Student: A lone tryptophan stands out among the many glutamates of this site. It belongs to the target, a DUF1642 domain-containing protein from Bacillota, and the binder is a 78-residue miniprotein.

Target: MSNKISLKQIVEKIDTQSVEMNAFLNKNSKEIFYISEEEFIMAEDDEPIDKLPEWLQEQIRLVEEVLYGDDWISLPSKLEIHEYNIMEKFCFSLDDEDISNAMCNLIKGKGAFRRFKDYIQKYNIEDDWYNFRNKILEEMAIEWCEENNISYIK

Starting binder: MDDDDFLDDDDIEALERRFARALRAKRKGEKIHPIRKKQIRYLIEFLRGDFDHYFGDDDDRPRFLRDLDRLAAWLDRQ

Computed backbone of the complex, before any changes:
Amino acid sequence: MSNKISLKQIVEKIDTQSVEMNAFLNKNSKEIFYISEEEFIMAEDDEPIDKLPEWLQEQIRLVEEVLYGDDWISLPSKLEIHEYNIMEKFCFSLDDEDISNAMCNLIKGKGAFRRFKDYIQKYNIEDDWYNFRNKILEEMAIEWCEENNISYIK
Amino acid sequence: MDDDDFLDDDDIEALERRFARALRAKRKGEKIHPIRKKQIRYLIEFLRGDFDHYFGDDDDRPRFLRDLDRLAAWLDRQ
Repeated sequence: MSNKISLKQIVEKIDTQSVEMNAFLNKNSKEIFYISEEEFIMAEDDEPIDKLPEWLQEQIRLVEEVLYGDDWISLPSKLEIHEYNIMEKFCFSLDDEDISNAMCNLIKGKGAFRRFKDYIQKYNIEDDWYNFRNKILEEMAIEWCEENNISYIK
Repeated sequence: MDDDDFLDDDDIEALERRFARALRAKRKGEKIHPIRKKQIRYLIEFLRGDFDHYFGDDDDRPRFLRDLDRLAAWLDRQ
């Protein structure tokens, strides 16, 4: 019987990625591992790995399984989150029309994220923001699971 | 705090390195593994959609956008 993975785990793994470090799921074991851009390059170049530290040798062998096997799929990348769009939707969704208008205006232009973060604290809506953002990431995780036939627990 | 943004300075540098690497691969005519093509496609989509939020106005913006278009077309021909 295959293990199921929780939506909370998937969201956490999506949100822990960086541009450099991308997450991959084993379809059978449901384990999730991170792989760096440099590790991909090392595996693709077929460099001898026998003199590298053992933990790196294991990682390179994992990358080879991802590249040349059929058991791994990529999670939605950090770049697919589209954080600015989530921020926009949140600002537009606020019940207080005056705050909503102010927030929508302050996220225009360079420095939007910094101003946004300052003002969600100022307006005491920081918890509302993180709840809103988490729901969007859960929707992304659900779509990803359904597209890839991954069973999950809510 | 050094940065509250979704992408920190290390992320921006990694974006730039990935983009430069993708352009070099196109120039060399390299065949790209499907997983890596997917990564490059998301990089292109992100840069088209969010460039101004992270990089601001830049005199090289028209050249940059042309490089994105050419890279995307090249990936489609793989």

Tutor: Every structure and change in binding here is computed, not measured. Each mutant carries edits to the binder and is compared with the reference, the best design so far.

Student: Is Arg17Leu, Arg18Leu and His53Ser an improvement or a regression?

Tutor: A predicted regression, so the starting design stays. In the binder's first helix, Arg17 loses its salt bridge to target Glu20, and Arg18 its bonds to target Val19, Asn22 and Glu37. Both leucines rest against Glu37, while Ser53 still meets target Tyr84. Losing both positive charges beside acidic residues may be the cost.

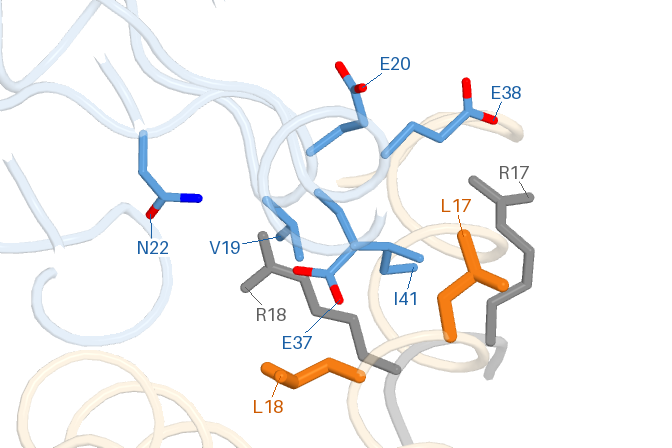
Arg17Leu and Arg18Leu near target Val19, Glu20, Asn22 and Glu37, with old side chains gray, new ones orange and target residues blue. Each close-up shows one of several predicted models, with close polar atoms joined by dashes; the discussion ignores those that don't recur across predictions.

Student: Which binds more tightly, the reference or Ala14Pro with Arg18Glu?

Tutor: The reference, by a wide predicted margin. The mutant cannot be placed reliably. Proline may distort the first helix, and glutamate would face the negative target Glu37.

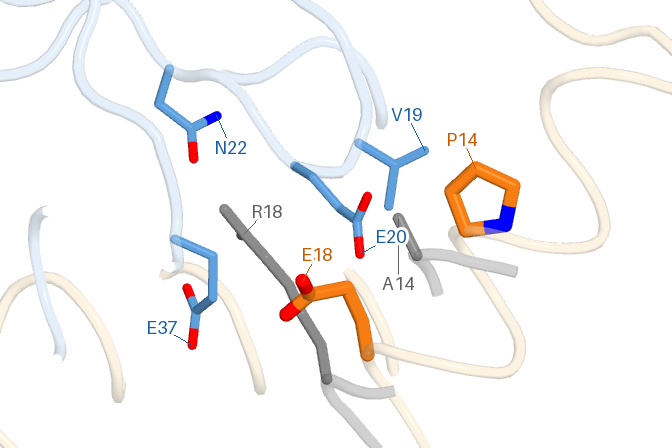
Ala14Pro and Arg18Glu near target Val19, Glu20, Asn22 and Glu37.

Student: Summarise the consequence of Leu15Val, Arg18Leu and His33Thr.

Tutor: Enhanced binding in the model, and this becomes the reference. Val15 settles against target Val19, which Leu15 only grazed. Leu18 trades arginine's polar bonds for packing against target Glu20 and Glu37. Loop residue Thr33 gives up a hydrogen bond to target Leu67 but lies against both Leu67 and Tyr68. Better packing may explain the gain, though no edit is isolated.

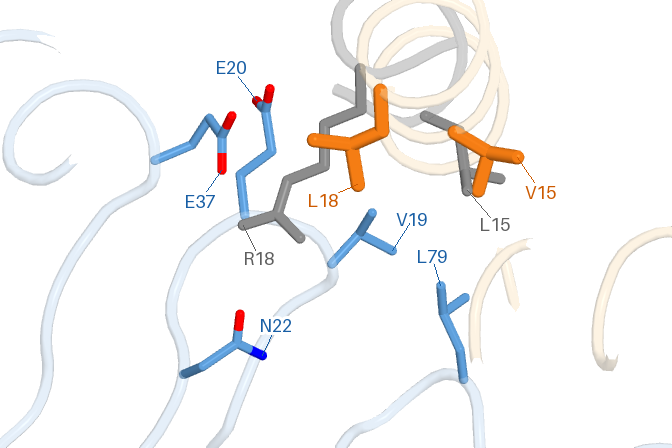
Leu15Val and Arg18Leu near target Val19, Glu20, Glu37 and Leu79.

Student: How do Ala14Val and Ile35Val affect the favourability of binding?

Tutor: It is predicted to be unaffected, so neither is kept. Val14 covers target Val19 and Glu20 as alanine did. In the second helix, Val35 retains target Phe24 and Phe40 and adds Val66. Both spots seem to accept a modest hydrophobic substitution.

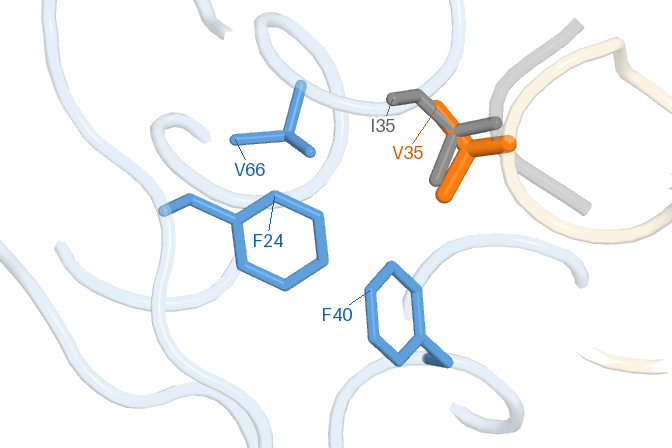
Ile35Val beside target Phe24, Phe40 and Val66.

Student: Would Arg17Glu, Arg21Lys and Gln39His disrupt binding?

Tutor: Yes, severely, the model predicts. Reversing the charge at binder position 17 removes the bridge to target Glu20. Lys21 bridges to target Glu38 instead of Glu37, and His39 presses on target Asn22 and Phe40, which glutamine merely brushed. Charge reversal is a plausible cause, but the others may contribute.

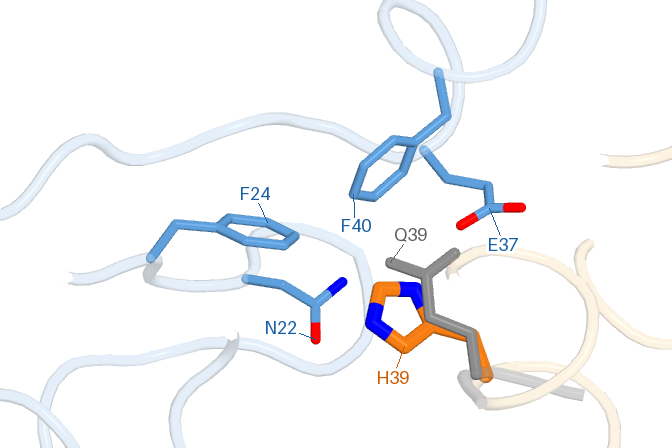
Gln39His among target Asn22, Phe24, Glu37 and Phe40.

Student: What do Asp2Ala, Leu18Met and Arg36Asn do to affinity?

Tutor: They sharply reduce predicted affinity. Binder Arg36 bridged target Glu37 and Glu44 while lying against Phe40 and Leu67. The short, neutral asparagine keeps only a hydrogen bond to Glu44, probably the main loss. Met18 also makes weaker contact than leucine, and position 2 stays clear of the target.

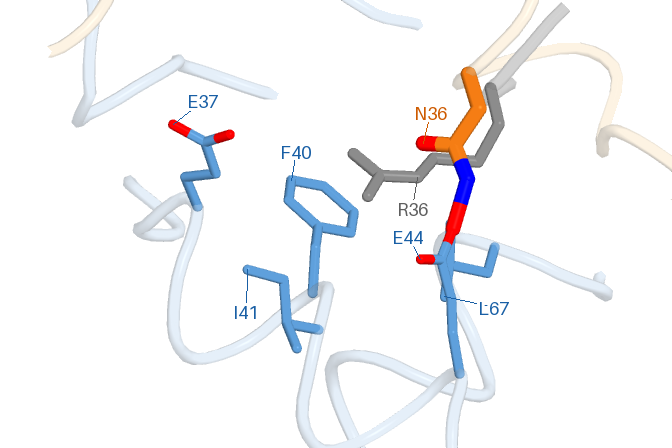
Arg36Asn near target Glu37, Phe40, Glu44 and Leu67.

Student: Is Asp4Tyr with Leu43Trp a step forward or back?

Tutor: A large step back, as predicted by the model. Tyr4, in the binder's opening loop, only skims target Phe113. Trp43 meets target Leu79 as leucine did, but binder Ile35 loses target Phe40. The bulky ring may unsettle the second helix's fit.

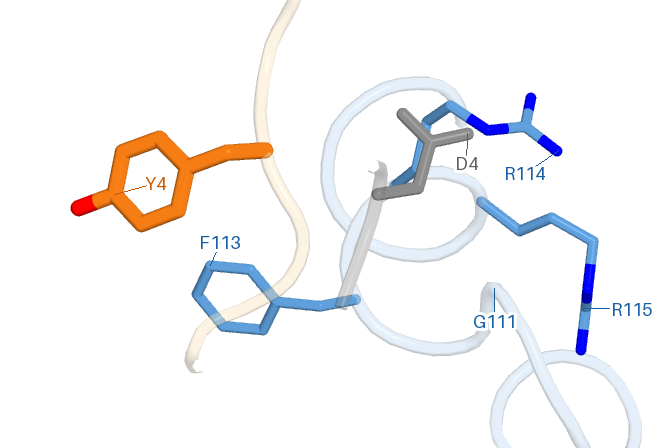
Asp4Tyr near target Phe113, Arg114 and Arg115.

Student: Compare Asp4Gly and Asp5Gly with the reference. Which binds more tightly?

Tutor: Neither; their predicted binding looks equivalent, and the reference stays. The aspartates had no lasting contact, and the glycines just brush target Glu83 and Arg133, so these side chains seem dispensable.

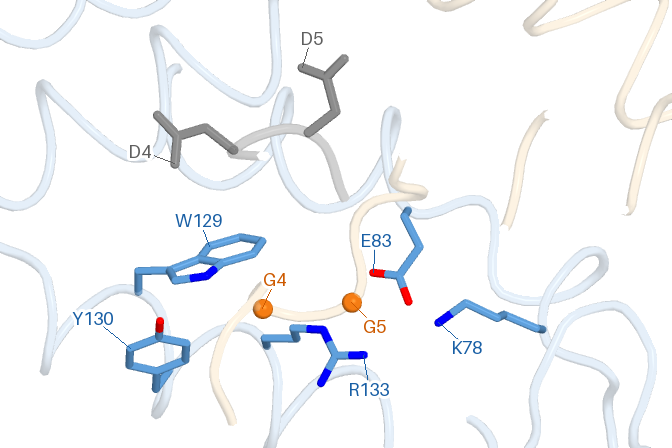
Asp4Gly and Asp5Gly near target Lys78, Glu83 and Arg133, with the old binder laid onto the new pose.

Student: What is the consequence of Asp2Ser, Ala14Gly and Gln39Ala?

Tutor: Reduced binding is predicted. Position 2 remains detached, Gly14 nearly loses target Val19 and Glu20, and Ala39 leaves the interface. Binder Ile35 and Arg36 also lose target Phe40. Thinner packing, and glycine's poor support for a helix, could both matter.

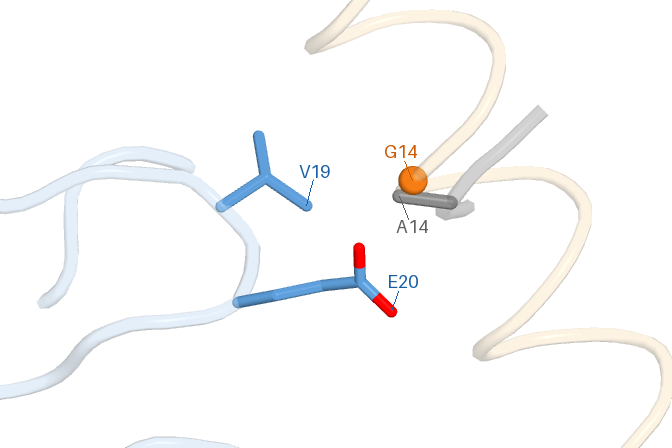
Ala14Gly beside target Val19 and Glu20.

Student: How does favourability change with Phe6Ile, Arg36Tyr and Leu43Arg?

Tutor: It falls steeply in the prediction, with no dependable binding arrangement. Binder Phe6 had nestled among target Glu83, Met87, Phe113 and Trp129. Tyrosine cannot replace Arg36's salt bridges, and Arg43 would bring charge to the greasy target Leu79. These effects cannot be separated here.

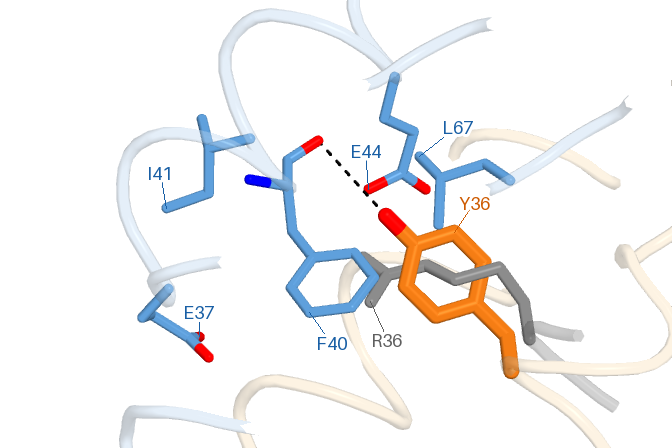
Arg36Tyr near target Glu37, Phe40 and Glu44.

Student: Would Ala14His, Pro34Leu and Gln39Leu disrupt binding?

Tutor: Yes, modelled binding is badly disrupted. Yet His14 adds a hydrogen bond to target Glu20, Leu39 packs against target Asn22 and Phe40, and position 34 stays out of contact. Binder Arg36 loses target Leu67, but the contacts do not explain so large a drop.

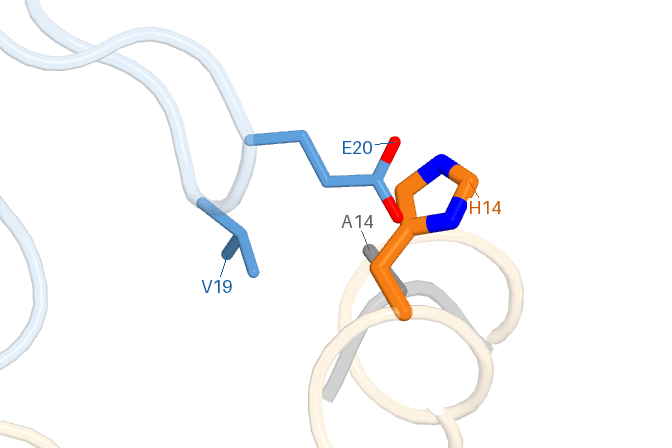
Ala14His beside target Val19 and Glu20.

Student: What do Asp5Ser and Pro34Lys do to affinity?

Tutor: They leave predicted affinity alone and are not kept. Ser5 gains a hydrogen bond to target Glu83 while binder Phe6 loses touch with it, perhaps an even trade. Lys34, like proline, does not reach the target.

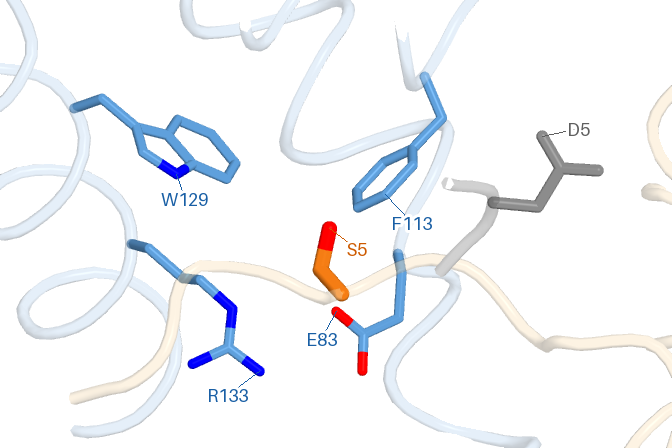
Asp5Ser near target Glu83, Trp129 and Arg133, with the old binder laid onto the new pose.

Student: Is Asp5Gly with Arg48Ala an improvement or a regression?

Tutor: Neither; it is predicted to perform on par, so the reference stands. Neither position holds the target before or after, which probably explains it.

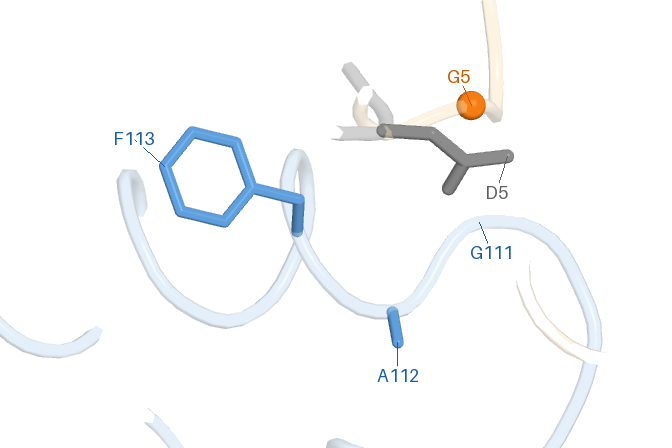
Asp5Gly near target Gly111, Ala112 and Phe113.

Student: Which is the tighter binder, the reference or Asp4Gly with Phe6Ala?

Tutor: They look equivalent in the model, so nothing is carried forward. Ala6 keeps only target Phe113 from the ring's cluster, while Gly4 makes a backbone hydrogen bond to target Arg133. Either that compensates, or the well-packed phenylalanine contributes less than it appears to.

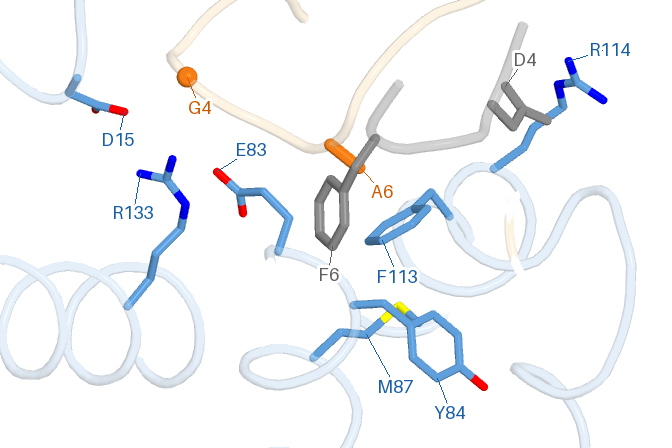
Asp4Gly and Phe6Ala near target Glu83, Met87, Phe113 and Arg133.

Student: Summarise the effect of Leu7Glu and Asp50Arg.

Tutor: Predicted binding is unaltered, and the reference stays. The binder shifts: position 7 leaves target Lys78, Arg50 takes over target Tyr84 from binder His53, and binder Phe46 gains target His82. Gains and losses may cancel.

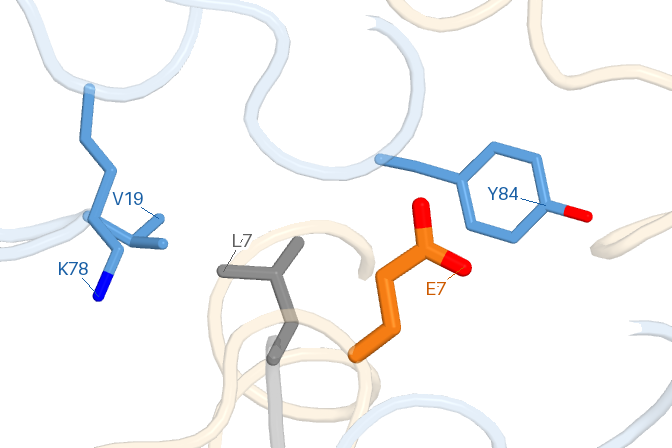
Leu7Glu near target Val19, Lys78 and Tyr84.

Student: How is favourability affected by Asp5Gly, Ala14Arg and Leu18Ala?

Tutor: It goes down in the prediction. Arg14 forms a salt bridge with target Glu20 but loses Val19, and Ala18 no longer reaches target Glu20 or Glu37. Since the detached Gly5 was tolerated before, lost packing along the first helix is the likelier cause.

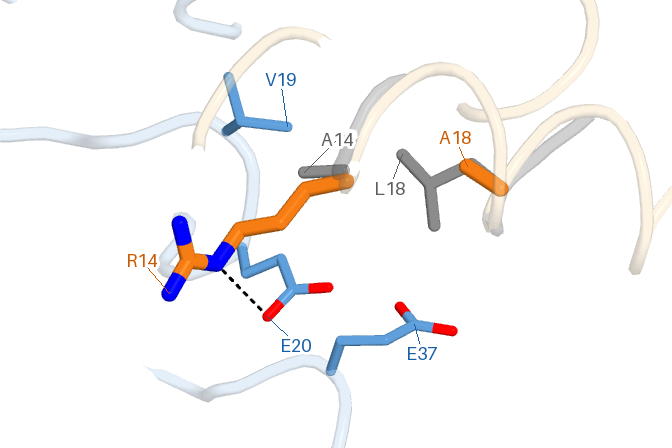
Ala14Arg and Leu18Ala near target Val19, Glu20 and Glu37.

Student: Would Phe6Leu and Leu43Lys disrupt binding?

Tutor: Yes, predicted binding is far weaker. Leu6 keeps the ring's partners except target Trp129, and Lys43 still lies against target Leu79. Given that even alanine was tolerated at position 6, I suspect the charge placed against that hydrophobic leucine.

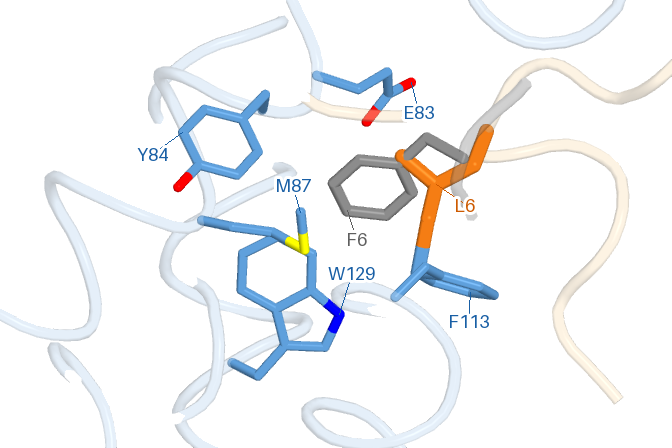
Phe6Leu among target Glu83, Met87, Phe113 and Trp129.

Student: What do Asp5Glu and Phe6Thr do to affinity?

Tutor: Computed affinity hardly moves, and the reference remains. Glu5 only grazes target Glu83, Lys117 and Arg133, while Thr6 retains just target Phe113. Again the aromatic ring seems optional.

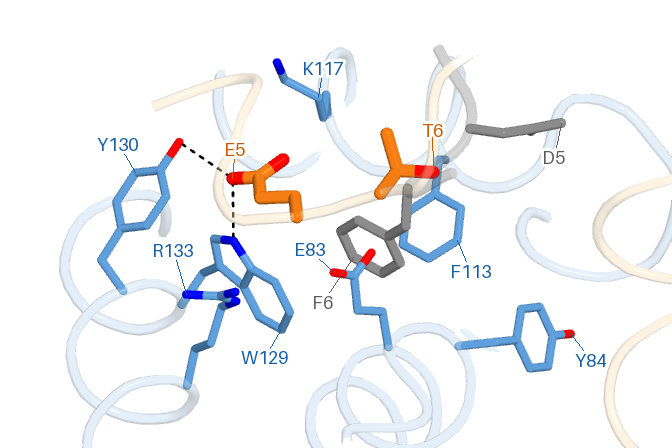
Asp5Glu and Phe6Thr near target Glu83, Phe113, Lys117 and Arg133.

Student: Is Tyr42Asp with Leu68Ala an improvement or a regression?

Tutor: A predicted improvement, and it becomes the reference. Binder Tyr42 lay against target Glu80; aspartate stays there, despite the like charge, and adds a hydrogen bond to target Ser77. Binder Asp5 also gains a bond to target Trp129. The new bonds may help, but an indirect effect of Leu68Ala, away from the interface in the third helix, cannot be excluded.

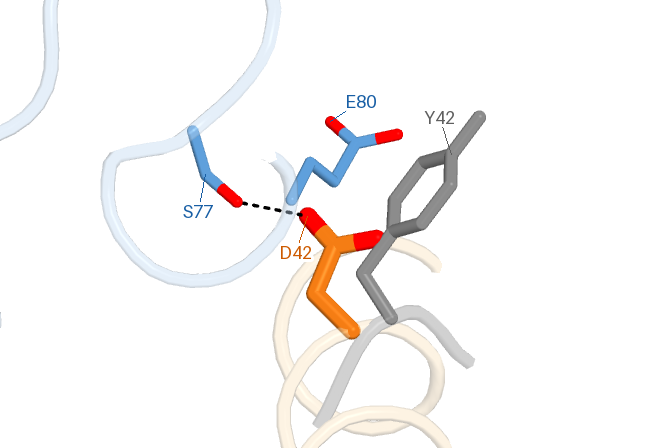
Tyr42Asp beside target Ser77 and Glu80.

Student: Which design is best overall?

Tutor: That one, which carries Leu15Val, Arg18Leu, His33Thr, Tyr42Asp and Leu68Ala and is predicted to bind better than the start.

Final binder: MDDDDFLDDDDIEAVERLFARALRAKRKGEKITPIRKKQIRDLIEFLRGDFDHYFGDDDDRPRFLRDADRLAAWLDRQ

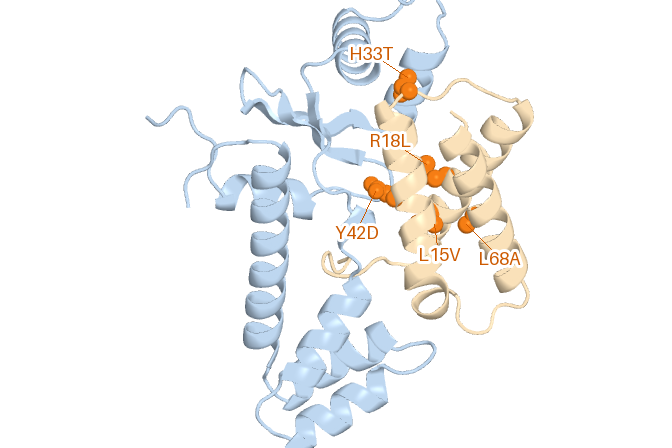
The whole final complex, with the target pale blue, the binder pale orange and side chains that differ from the start as orange spheres.

Student: So what does this target want from a binder?

Tutor: The predictions favor two helices that combine positive charge with snug packing, though every lesson is inferred from grouped edits. Keep binder Arg17, Arg21 and Arg36 facing target Glu20, Glu37 and Glu44. Use alanine or valine at binder position 14, with Val15 and Leu18, around target Val19. Isoleucine or valine at 35 suits target Phe24 and Phe40, and Thr33 suits target Leu67 and Tyr68. Keep binder Leu43 against target Leu79, with a small hydrogen-bond acceptor at 42 for target Ser77.

The binder's opening loop is fairly forgiving, even at Phe6. The predictions argue against acids at binder positions 17 and 18, proline or glycine at 14, and charge or extra bulk at 43. Every mutant that replaced binder Arg36 or Gln39 also fared worse in the model, so both are best retained.